Student: The target is a bacterial protein with a HicB-like antitoxin domain. Its sequence: MQRRFKVILEKNDSNGYTVTVPALPGCVTQGKNKSEALERIREAIQGYLEALEIEGLPMPESDIDVAEVEVAYGV

The starting antibody Fv: VH: QVQLVQSGAEVKKPGASVKVSCKASGYTFGGYFMNWMRQAPGQGLEWMGWIFVAYGYTKYADKFQGRVTFTLDTSISTAYMELSRLRSDDTAVYYCARLPQGTLSDKDYWGQGTLVTVSS VL: DVVMTQSPLSLPVTLGQPASISCRSSQSLLYKNGNNYLHWYLQKPGQSPQLLIYKASNRASGVPDRFSGSGSGTDFTLKISRVEAEDVGVYYCMQKLHLPKTFGQGTKLEIK

A model of the two together, with the target as the first chain:
């Protein structure tokens, strides 16, 4: 089964990337560049979901939505 | 570097309770199972249960159900195991461990162990 | 409870020679996704256990390639192609598919 998960990449203090998965609390990894970070988070997601299945825990529903909001500030 | 650091050795009388802490550092405390094992002197390893840190779900081995409680303090990245109504055969080294789940590392992480001695 | 049976329980080995440890499970550890949830640990004297092999045949990070795991279902084997002094300790198999999770009795490897 294939599922899509949105991830958040943030540049970290080591000039690499920290990746989080909003739909999977605590699913976090790091990589030296975006390519490594995305590969590692893919593996982390697979392990996370596999563990939930084996232990009989609830699977997360679907992924989250992302939106952009424009705001005025400073005036 | 990933570390699990457990609280120090304890000496208890039968009937008392013990609470062992396991502080995680060097990785994000959240998206995995913290397992608890014990090892009586000269004996093999015994799984006691796990807590899923993201949601606080727990599973206890039937043998310990009713006597053991796993809890978390996420603000200090610490897991706890409390075992009540202690008896002499609860004397063991207690370990916390993050076991592999296909995450960042294909390596596990174990605490250093906490010796709990139950004697009158 | 799933019973994990290791053989031998005591394993004296000459340095540089191969070693083999058997682990048998009372229930299949093969899951519908094709994975066997059988893991091998080494507990060196005075230390916490450390992972050697996960999911029957995968070497953990930093584990020398002289360690290999094989088997499926109920019968599993850990092999060390050439035993070194640092390999001394107690080897455990562990199943993580069924509740409660269970360990084998341990195999004590010693240099003779």
């Amino acid at each position: 089964m294939q599922r899509r998960f949105k991830v958040i990449l943030e540049k970290n203090d080591s000039n690499g990337y920290t990746v989080t998965v909003p739909a999977l609390p605590g699913c976090v990894t790091q990589g030296k560049n975006k390519s490594e970070a995305l590969e590692r988070i893919r593996e982390a997601i697979q392990g996370y979901l596999e563990a939930l299945e084996i232990e009989g825990l609830p699977m997360p529903e679907s992924d989250i939505d992302v939106a952009e909001v424009e705001v005025a500030y400073g005036v | 570097q990933v570390q699990l650091v457990q609280s120090g050795a304890e000496v208890k009388k039968p009937g008392a309770s013990v609470k062992v802490s396991c502080k995680a550092s060097g990785y994000t405390f959240g998206g995995y199972f913290m397992n608890w094992m014990r090892q009586a002197p000269g004996q093999g390893l015994e799984w006691m249960g796990w807590i899923f840190v993201a949601y606080g779900y727990t599973k206890y081995a039937d043998k310990f159900q009713g006597r053991v409680t796993f809890t978390l303090d996420t603000s200090i990245s610490t897991a706890y195991m409390e075992l009540s109504r202690l008896r002499s055969d609860d004397t063991a080294v207690y370990y916390c461990a993050r076991l592999p789940q296909g995450t960042l590392s294909d390596k596990d992480y174990w605490g250093q162990g906490t010796l709990v001695t139950v004697s009158s | 409870d799933v019973v994990m049976t290791q053989s031998p329980l005591s394993l004296p080995v000459t340095l540089g020679q191969p070693a083999s440890i058997s682990c048998r499970s009372s229930q299949s550890l093969l899951y519908k996704n094709g994975n066997n949830y059988l893991h091998w640990y080494l507990q060196k004297p005075g230390q916490s256990p450390q992972l050697l092999i996960y999911k029957a045949s995968n070497r953990a990070s930093g584990v020398p390639d002289r360690f290999s795991g094989s088997g499926s279902g109920t019968d599993f084997t850990l092999k060390i192609s050439r035993v070194e002094a640092e390999d001394v300790g107690v080897y455990y198999c562990m199943q993580k598919l069924h509740l409660p999770k269970t360990f084998g009795q341990g195999t004590k490897l010693e240099i003779k």

Where is the site?

Tutor: Mainly on a target helix carrying A44, Y48, A51, L52, I54 and the acidic E50, E53 and E55, plus loops around P25 and L57. Every structure and binding outcome here is computed, not measured. Numbering is sequential along each chain, and residues without a heavy-chain or light-chain label are the target's.

Student: Evaluate heavy-chain F33P/light-chain N35H. The phenylalanine rests against target A51, E55 and L57; the asparagine hydrogen-bonds to E50.

Tutor: Predicted affinity falls sharply, and no reliable pose emerges. Proline may remove packing and distort the loop, but either replacement could be responsible. The starting design remains the incumbent, our best so far.

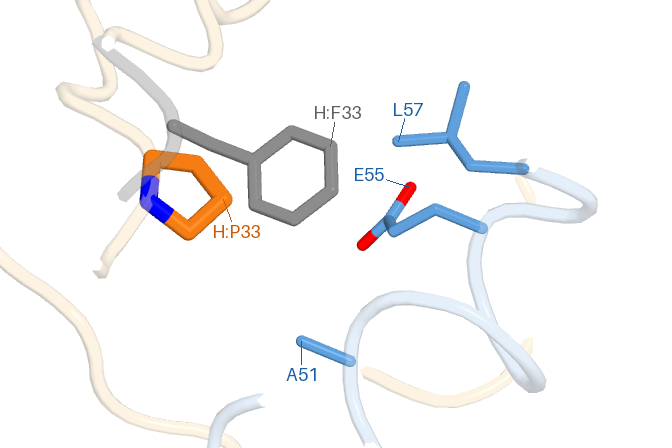
Heavy-chain F33P near target A51, E55 and L57, with the old side chain gray, the new orange and the target blue. Dashes in these pictures mark polar contacts in a single prediction; only those that persist from model to model count as bonds in the text.

Student: Does heavy-chain F33V alone, replacing that same ring, weaken binding?

Tutor: Yes, in the prediction. Valine only grazes E55 and L57, and is probably too short to fill the ring's space.

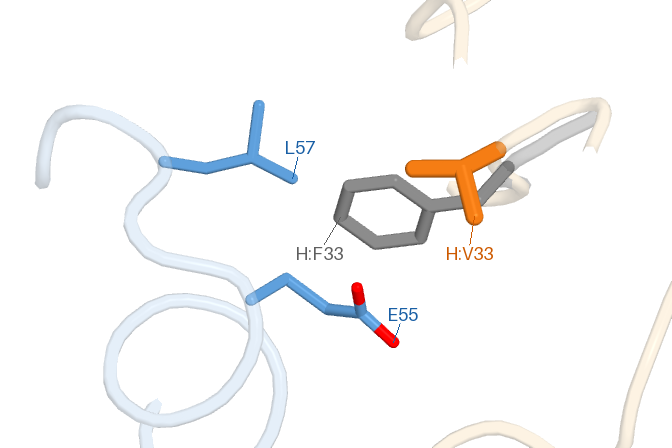
Heavy-chain F33V near target E55 and L57, with the old binder overlaid on the new pose.

Student: Is light-chain K96M bad news? The lysine just brushes I54 and E55.

Tutor: No, predicted binding rises, making this the incumbent. Methionine touches just as lightly, but heavy-chain Q101 gains a hydrogen bond to E55 and heavy-chain T103 meets A44, while light-chain N35 loses its E50 bond. The benefit seems indirect.

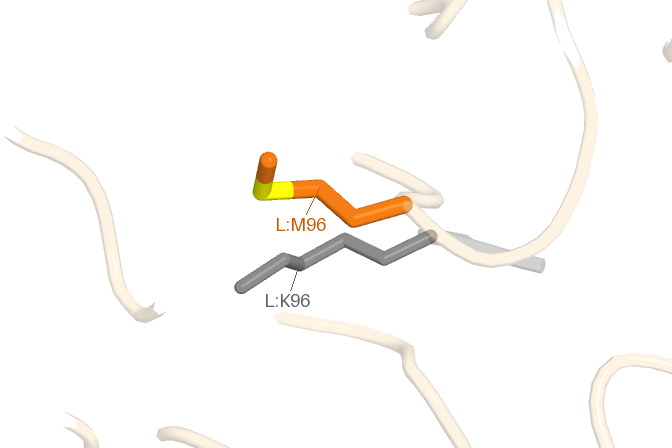
Light-chain K96M, with no target residue near enough to draw.

Student: Evaluate heavy-chain F33K/F52W with light-chain K101N. The phenylalanines cover Y48, A51, L52, E55 and L57; the original lysine salt-bridges E55.

Tutor: Computed affinity decreases greatly. The new lysine pairs with E55 and tryptophan keeps the hydrophobic contacts, but E55 loses its light-chain salt bridge and its hydrogen bonds from heavy-chain W50 and Q101. That network may outweigh the new pairing.

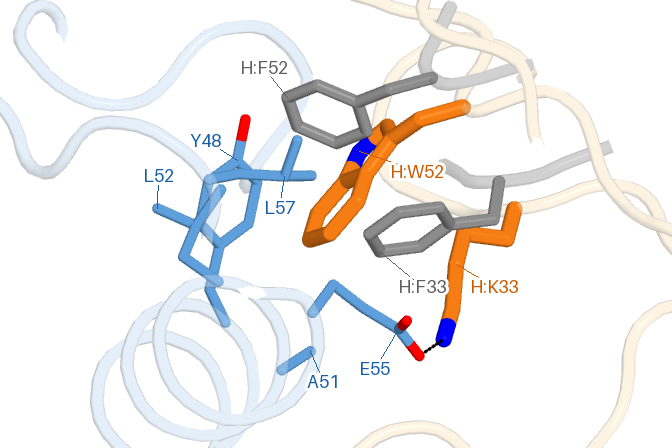
Heavy-chain F33K/F52W near target Y48, A51, L52, E55 and L57.

Student: Does heavy-chain W50K/light-chain N33W weaken binding? The original tryptophan hydrogen-bonds to E55 and touches L57; the asparagine bonds to E50.

Tutor: Yes, severely, by prediction. Without a trustworthy pose, lost aromatic packing and crowding near E50 are only guesses.

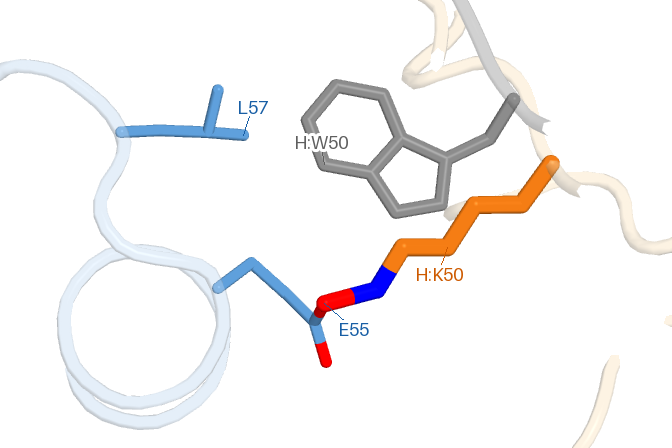
Heavy-chain W50K near target E55 and L57.

Student: Is light-chain N35K bad news? That asparagine now hardly reaches E50.

Tutor: No, the prediction is neutral, so the incumbent stays. Lysine salt-bridges E50 while light-chain K55 stops doing so, apparently an even trade.

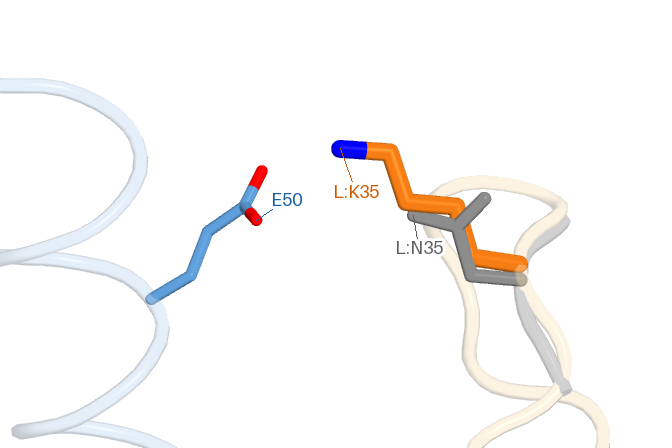
Light-chain N35K near target E50.

Student: Evaluate heavy-chain F52G/Y55I/G102R. Phenylalanine contacts Y48, L52 and L57, tyrosine contacts P25, and glycine skims G47, Y48 and A51.

Tutor: Expected affinity drops steeply, with no dependable pose. Removing rings while pushing arginine toward the helix plausibly spoils the fit.

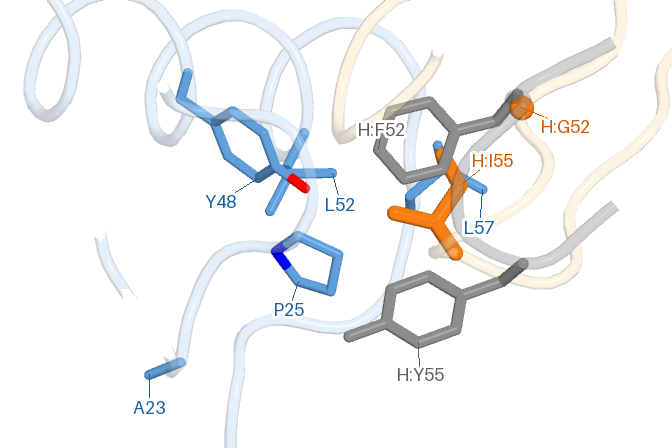
Heavy-chain F52G/Y55I overlaid on the earlier pose, near target P25, Y48, L52 and L57.

Student: Does heavy-chain G31V weaken binding? The glycine lightly touches P25, G26 and Y48.

Tutor: Yes, modelled binding weakens. Valine meets Y48, and heavy-chain F29 takes over from heavy-chain T28 against target V28, suggesting the added bulk shifts the loop.

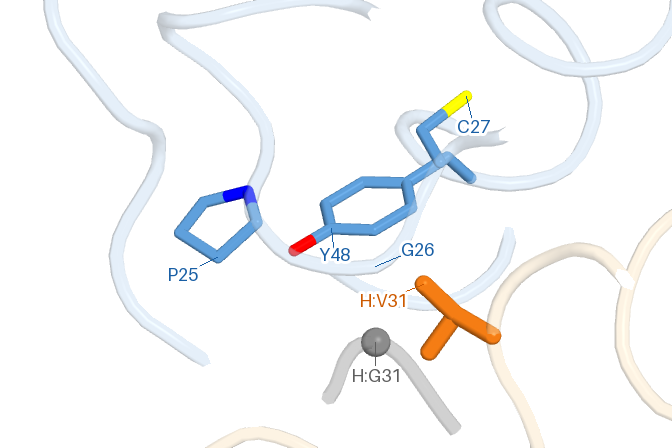
Heavy-chain G31V near target P25, G26, C27 and Y48.

Student: Is heavy-chain G30L/L104G with light-chain N33S bad news? The original glycine grazes G26, the leucine has no lasting contact, and the asparagine bonds to E50.

Tutor: No, predicted binding improves, and this variant becomes the incumbent. The new leucine covers P25 and G26, serine keeps the E50 bond, and heavy-chain T103 hydrogen-bonds to target A44's backbone. These may outweigh light-chain K55's lost salt bridge, though no replacement earns individual credit.

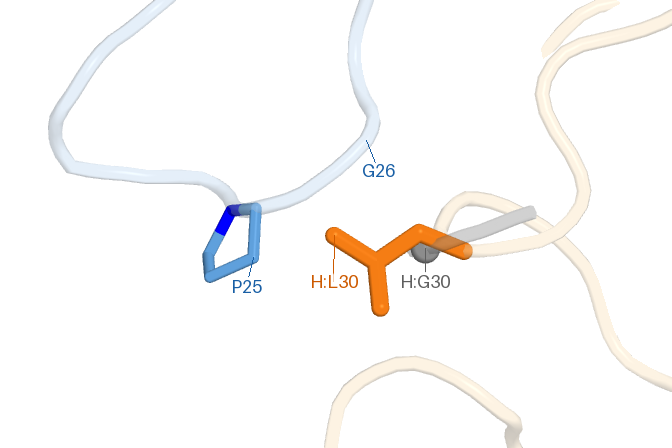
Heavy-chain G30L near target P25 and G26.

Student: Evaluate heavy-chain Y55G/Y57V with light-chain L97H. The tyrosines lie against target P25, L57 and P58, the leucine against I54.

Tutor: Predicted affinity decreases. Glycine loses contact, valine retains only target L57, and histidine scarcely reaches I54. Thinner hydrophobic coverage is the likely cost.

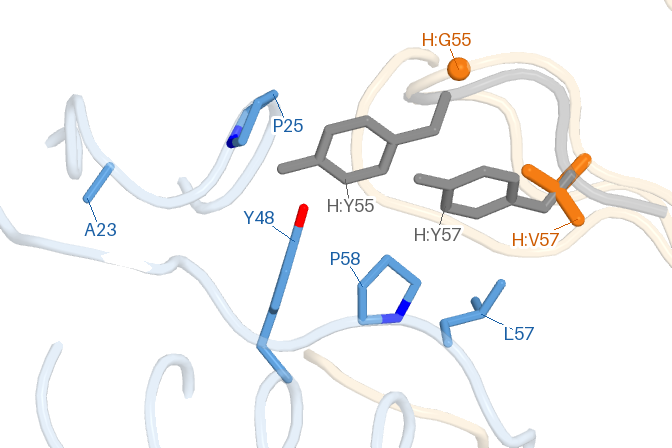
Heavy-chain Y55G/Y57V near target P25, Y48, L57 and P58.

Student: Does heavy-chain F52S/Q101A with light-chain N35R weaken binding? Phenylalanine covers Y48, L52 and L57, glutamine bonds to E55, and asparagine brushes E50.

Tutor: Yes, the computed loss is large. Serine and alanine make no stable contact, and heavy-chain L30 leaves P25 and G26. Arginine's new E50 salt bridge apparently cannot compensate.

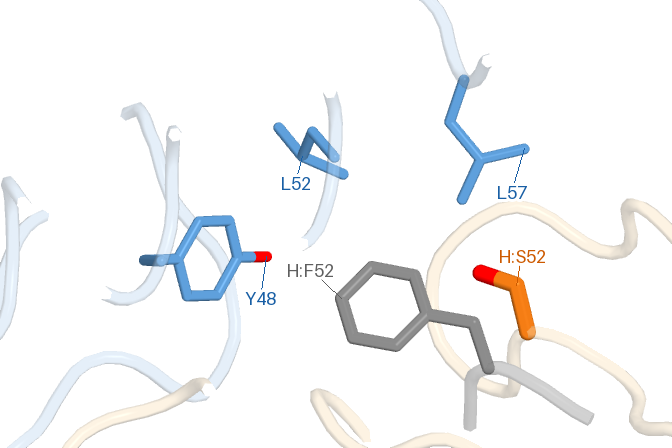
Heavy-chain F52S near target Y48, L52 and L57.

Student: Is heavy-chain W50N/T103H bad news? Tryptophan bonds to E55 and touches L57; threonine holds A44.

Tutor: No, modelled binding is about level, and the incumbent stands. Asparagine preserves the E55 hydrogen bond, while histidine rests on A44 and Y48, perhaps offsetting the lost packing and backbone bond.

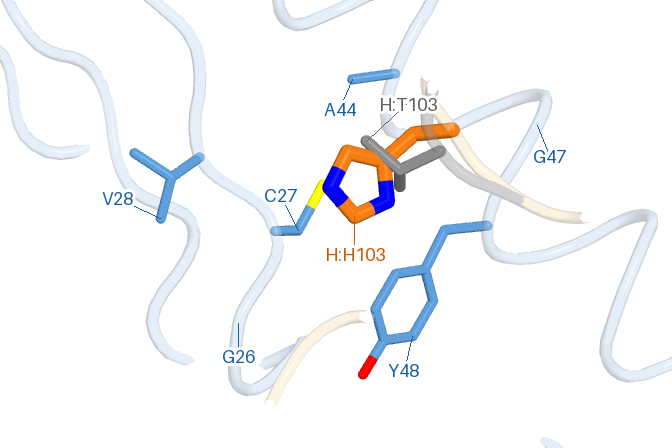
Heavy-chain T103H near target residues including A44, G47 and Y48.

Student: Evaluate heavy-chain T103G/light-chain L99P. Threonine bonds to A44's backbone; leucine grazes E55.

Tutor: Expected affinity decreases. Proline meets E55, but glycine only skims E43 and G47, and heavy-chain Q101 loses its E55 bond. Heavy-chain CDR3 may be less well anchored.

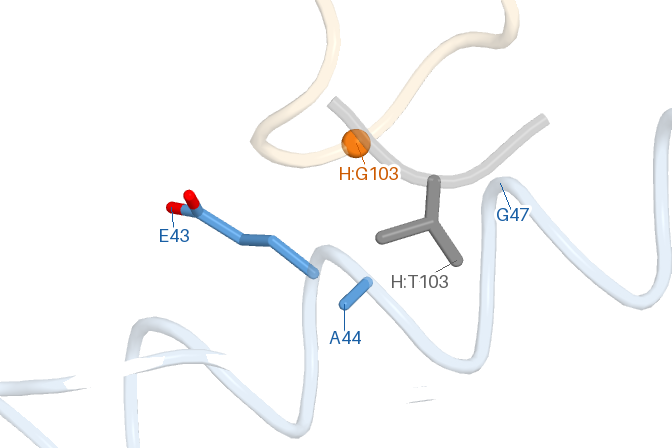
Heavy-chain T103G near target E43, A44 and G47, with the old binder overlaid on the new pose.

Student: Does heavy-chain L30G with light-chain Y37F/L99I weaken binding? In order, the old residues cover P25 and G26, bond to E50 while touching I54, and brush E55.

Tutor: No, predicted binding looks unaffected, so nothing is carried forward. Glycine and isoleucine make only faint contact. Phenylalanine lies against E50 and I54 without the hydrogen bond, and light-chain K55 regains its E50 salt bridge, possibly balancing the losses.

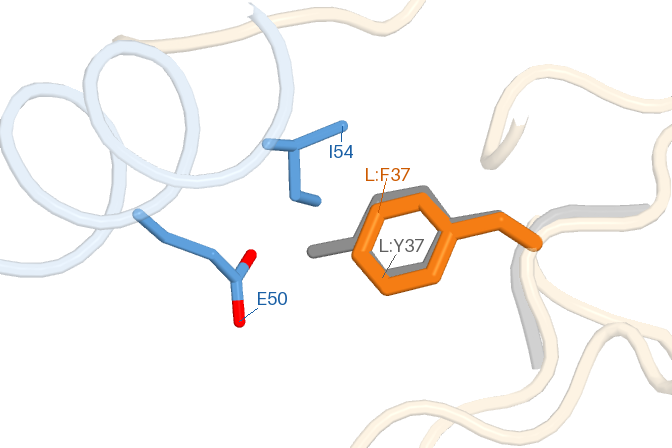
Light-chain Y37F near target E50 and I54.

Student: Is heavy-chain F52T bad news? It replaces the ring against Y48, L52 and L57.

Tutor: Yes, computed binding suffers. Threonine hardly reaches L57, and heavy-chain L30 and F33 lose contacts too. The ring probably both fills this patch and steadies its neighbours.

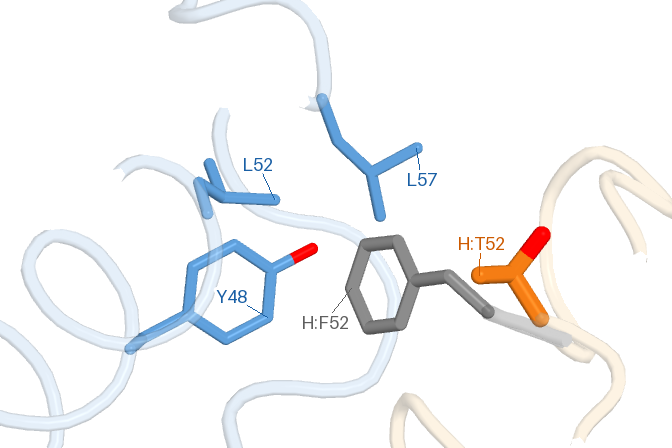
Heavy-chain F52T near target Y48, L52 and L57.

Student: Evaluate heavy-chain Y57E/D108A. Tyrosine contacts target L57 and P58; aspartate has no persistent target contact.

Tutor: Predicted affinity increases, giving a new incumbent. Glutamate still touches target L57, while heavy-chain Y55 moves from target P25 onto L52 and L57. That repacking may help, but the contacts do not reveal which replacement matters.

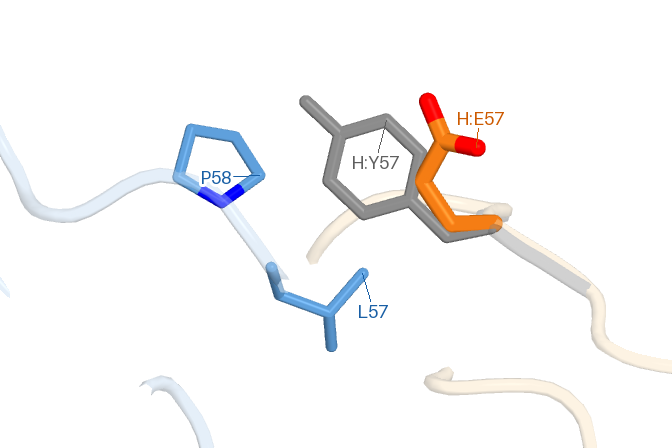
Heavy-chain Y57E near target L57 and P58.

Student: Does light-chain M96F weaken binding? Methionine lightly touches I54 and E55.

Tutor: No, modelled binding is much the same, and methionine stays. Phenylalanine only grazes E55, so its extra bulk seems to add little.

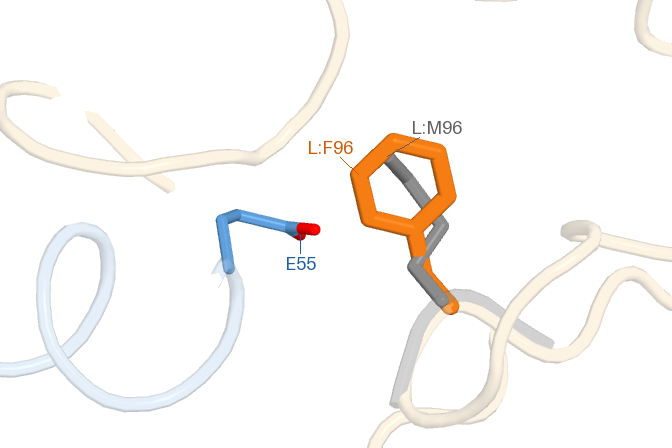
Light-chain M96F near target E55.

Student: Is heavy-chain G31L/light-chain K101R bad news? Glycine skims P25, G26 and Y48; lysine salt-bridges E55.

Tutor: Yes, predicted binding suffers badly. Arginine keeps the bridge and leucine meets G26, but heavy-chain T28 and L30 lose their hold on that target loop. Crowding would fit the earlier valine result here, though arginine may contribute.

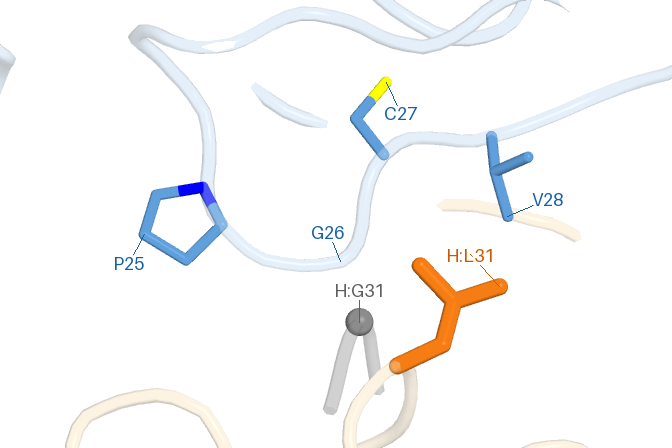
Heavy-chain G31L near target P25, G26, C27 and V28.

Student: Which design is best overall?

Tutor: The incumbent, carrying heavy-chain G30L/Y57E/L104G/D108A and light-chain N33S/K96M. It is predicted to bind far better than the start, with a confidently modelled interface. Its sequence: VH: QVQLVQSGAEVKKPGASVKVSCKASGYTFLGYFMNWMRQAPGQGLEWMGWIFVAYGETKYADKFQGRVTFTLDTSISTAYMELSRLRSDDTAVYYCARLPQGTGSDKAYWGQGTLVTVSS VL: DVVMTQSPLSLPVTLGQPASISCRSSQSLLYKSGNNYLHWYLQKPGQSPQLLIYKASNRASGVPDRFSGSGSGTDFTLKISRVEAEDVGVYYCMQMLHLPKTFGQGTKLEIK

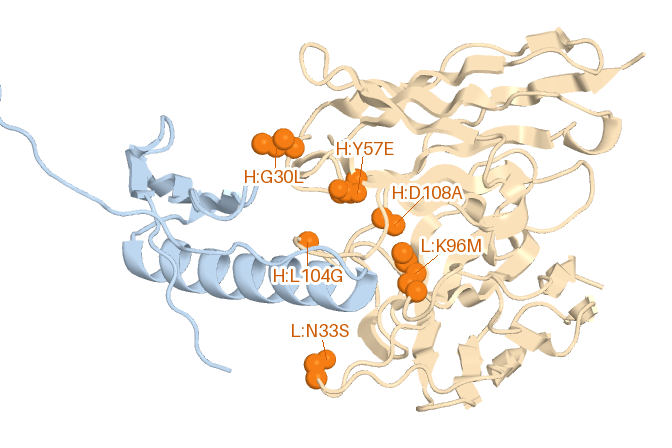
The final complex, with the target pale blue, the binder pale orange and side chains changed from the start as orange spheres.

Student: What does this target want from a binder?

Tutor: The predictions favor an aromatic core, with heavy-chain F33 and F52 over target Y48, A51, L52 and L57. Combined replacements suggest also keeping a ring at heavy-chain 55, a hydrophobic side chain at light-chain 97 for target I54, and a side chain at heavy-chain 103 that reaches target A44.

Around that core, they favor polar partners for the glutamates: heavy-chain W50 and Q101 and light-chain K101 for target E55, light-chain Y31 and K32 for target E53, and light-chain S33 and Y37 for target E50, whose partners seem more interchangeable. Light-chain 96 does better with methionine or phenylalanine than lysine.

They argue against shrinking the core rings, adding bulk at heavy-chain G31, or dismantling the network around target E55. Nor does adding positive charge bring a predicted gain in these variants, even where a new salt bridge forms.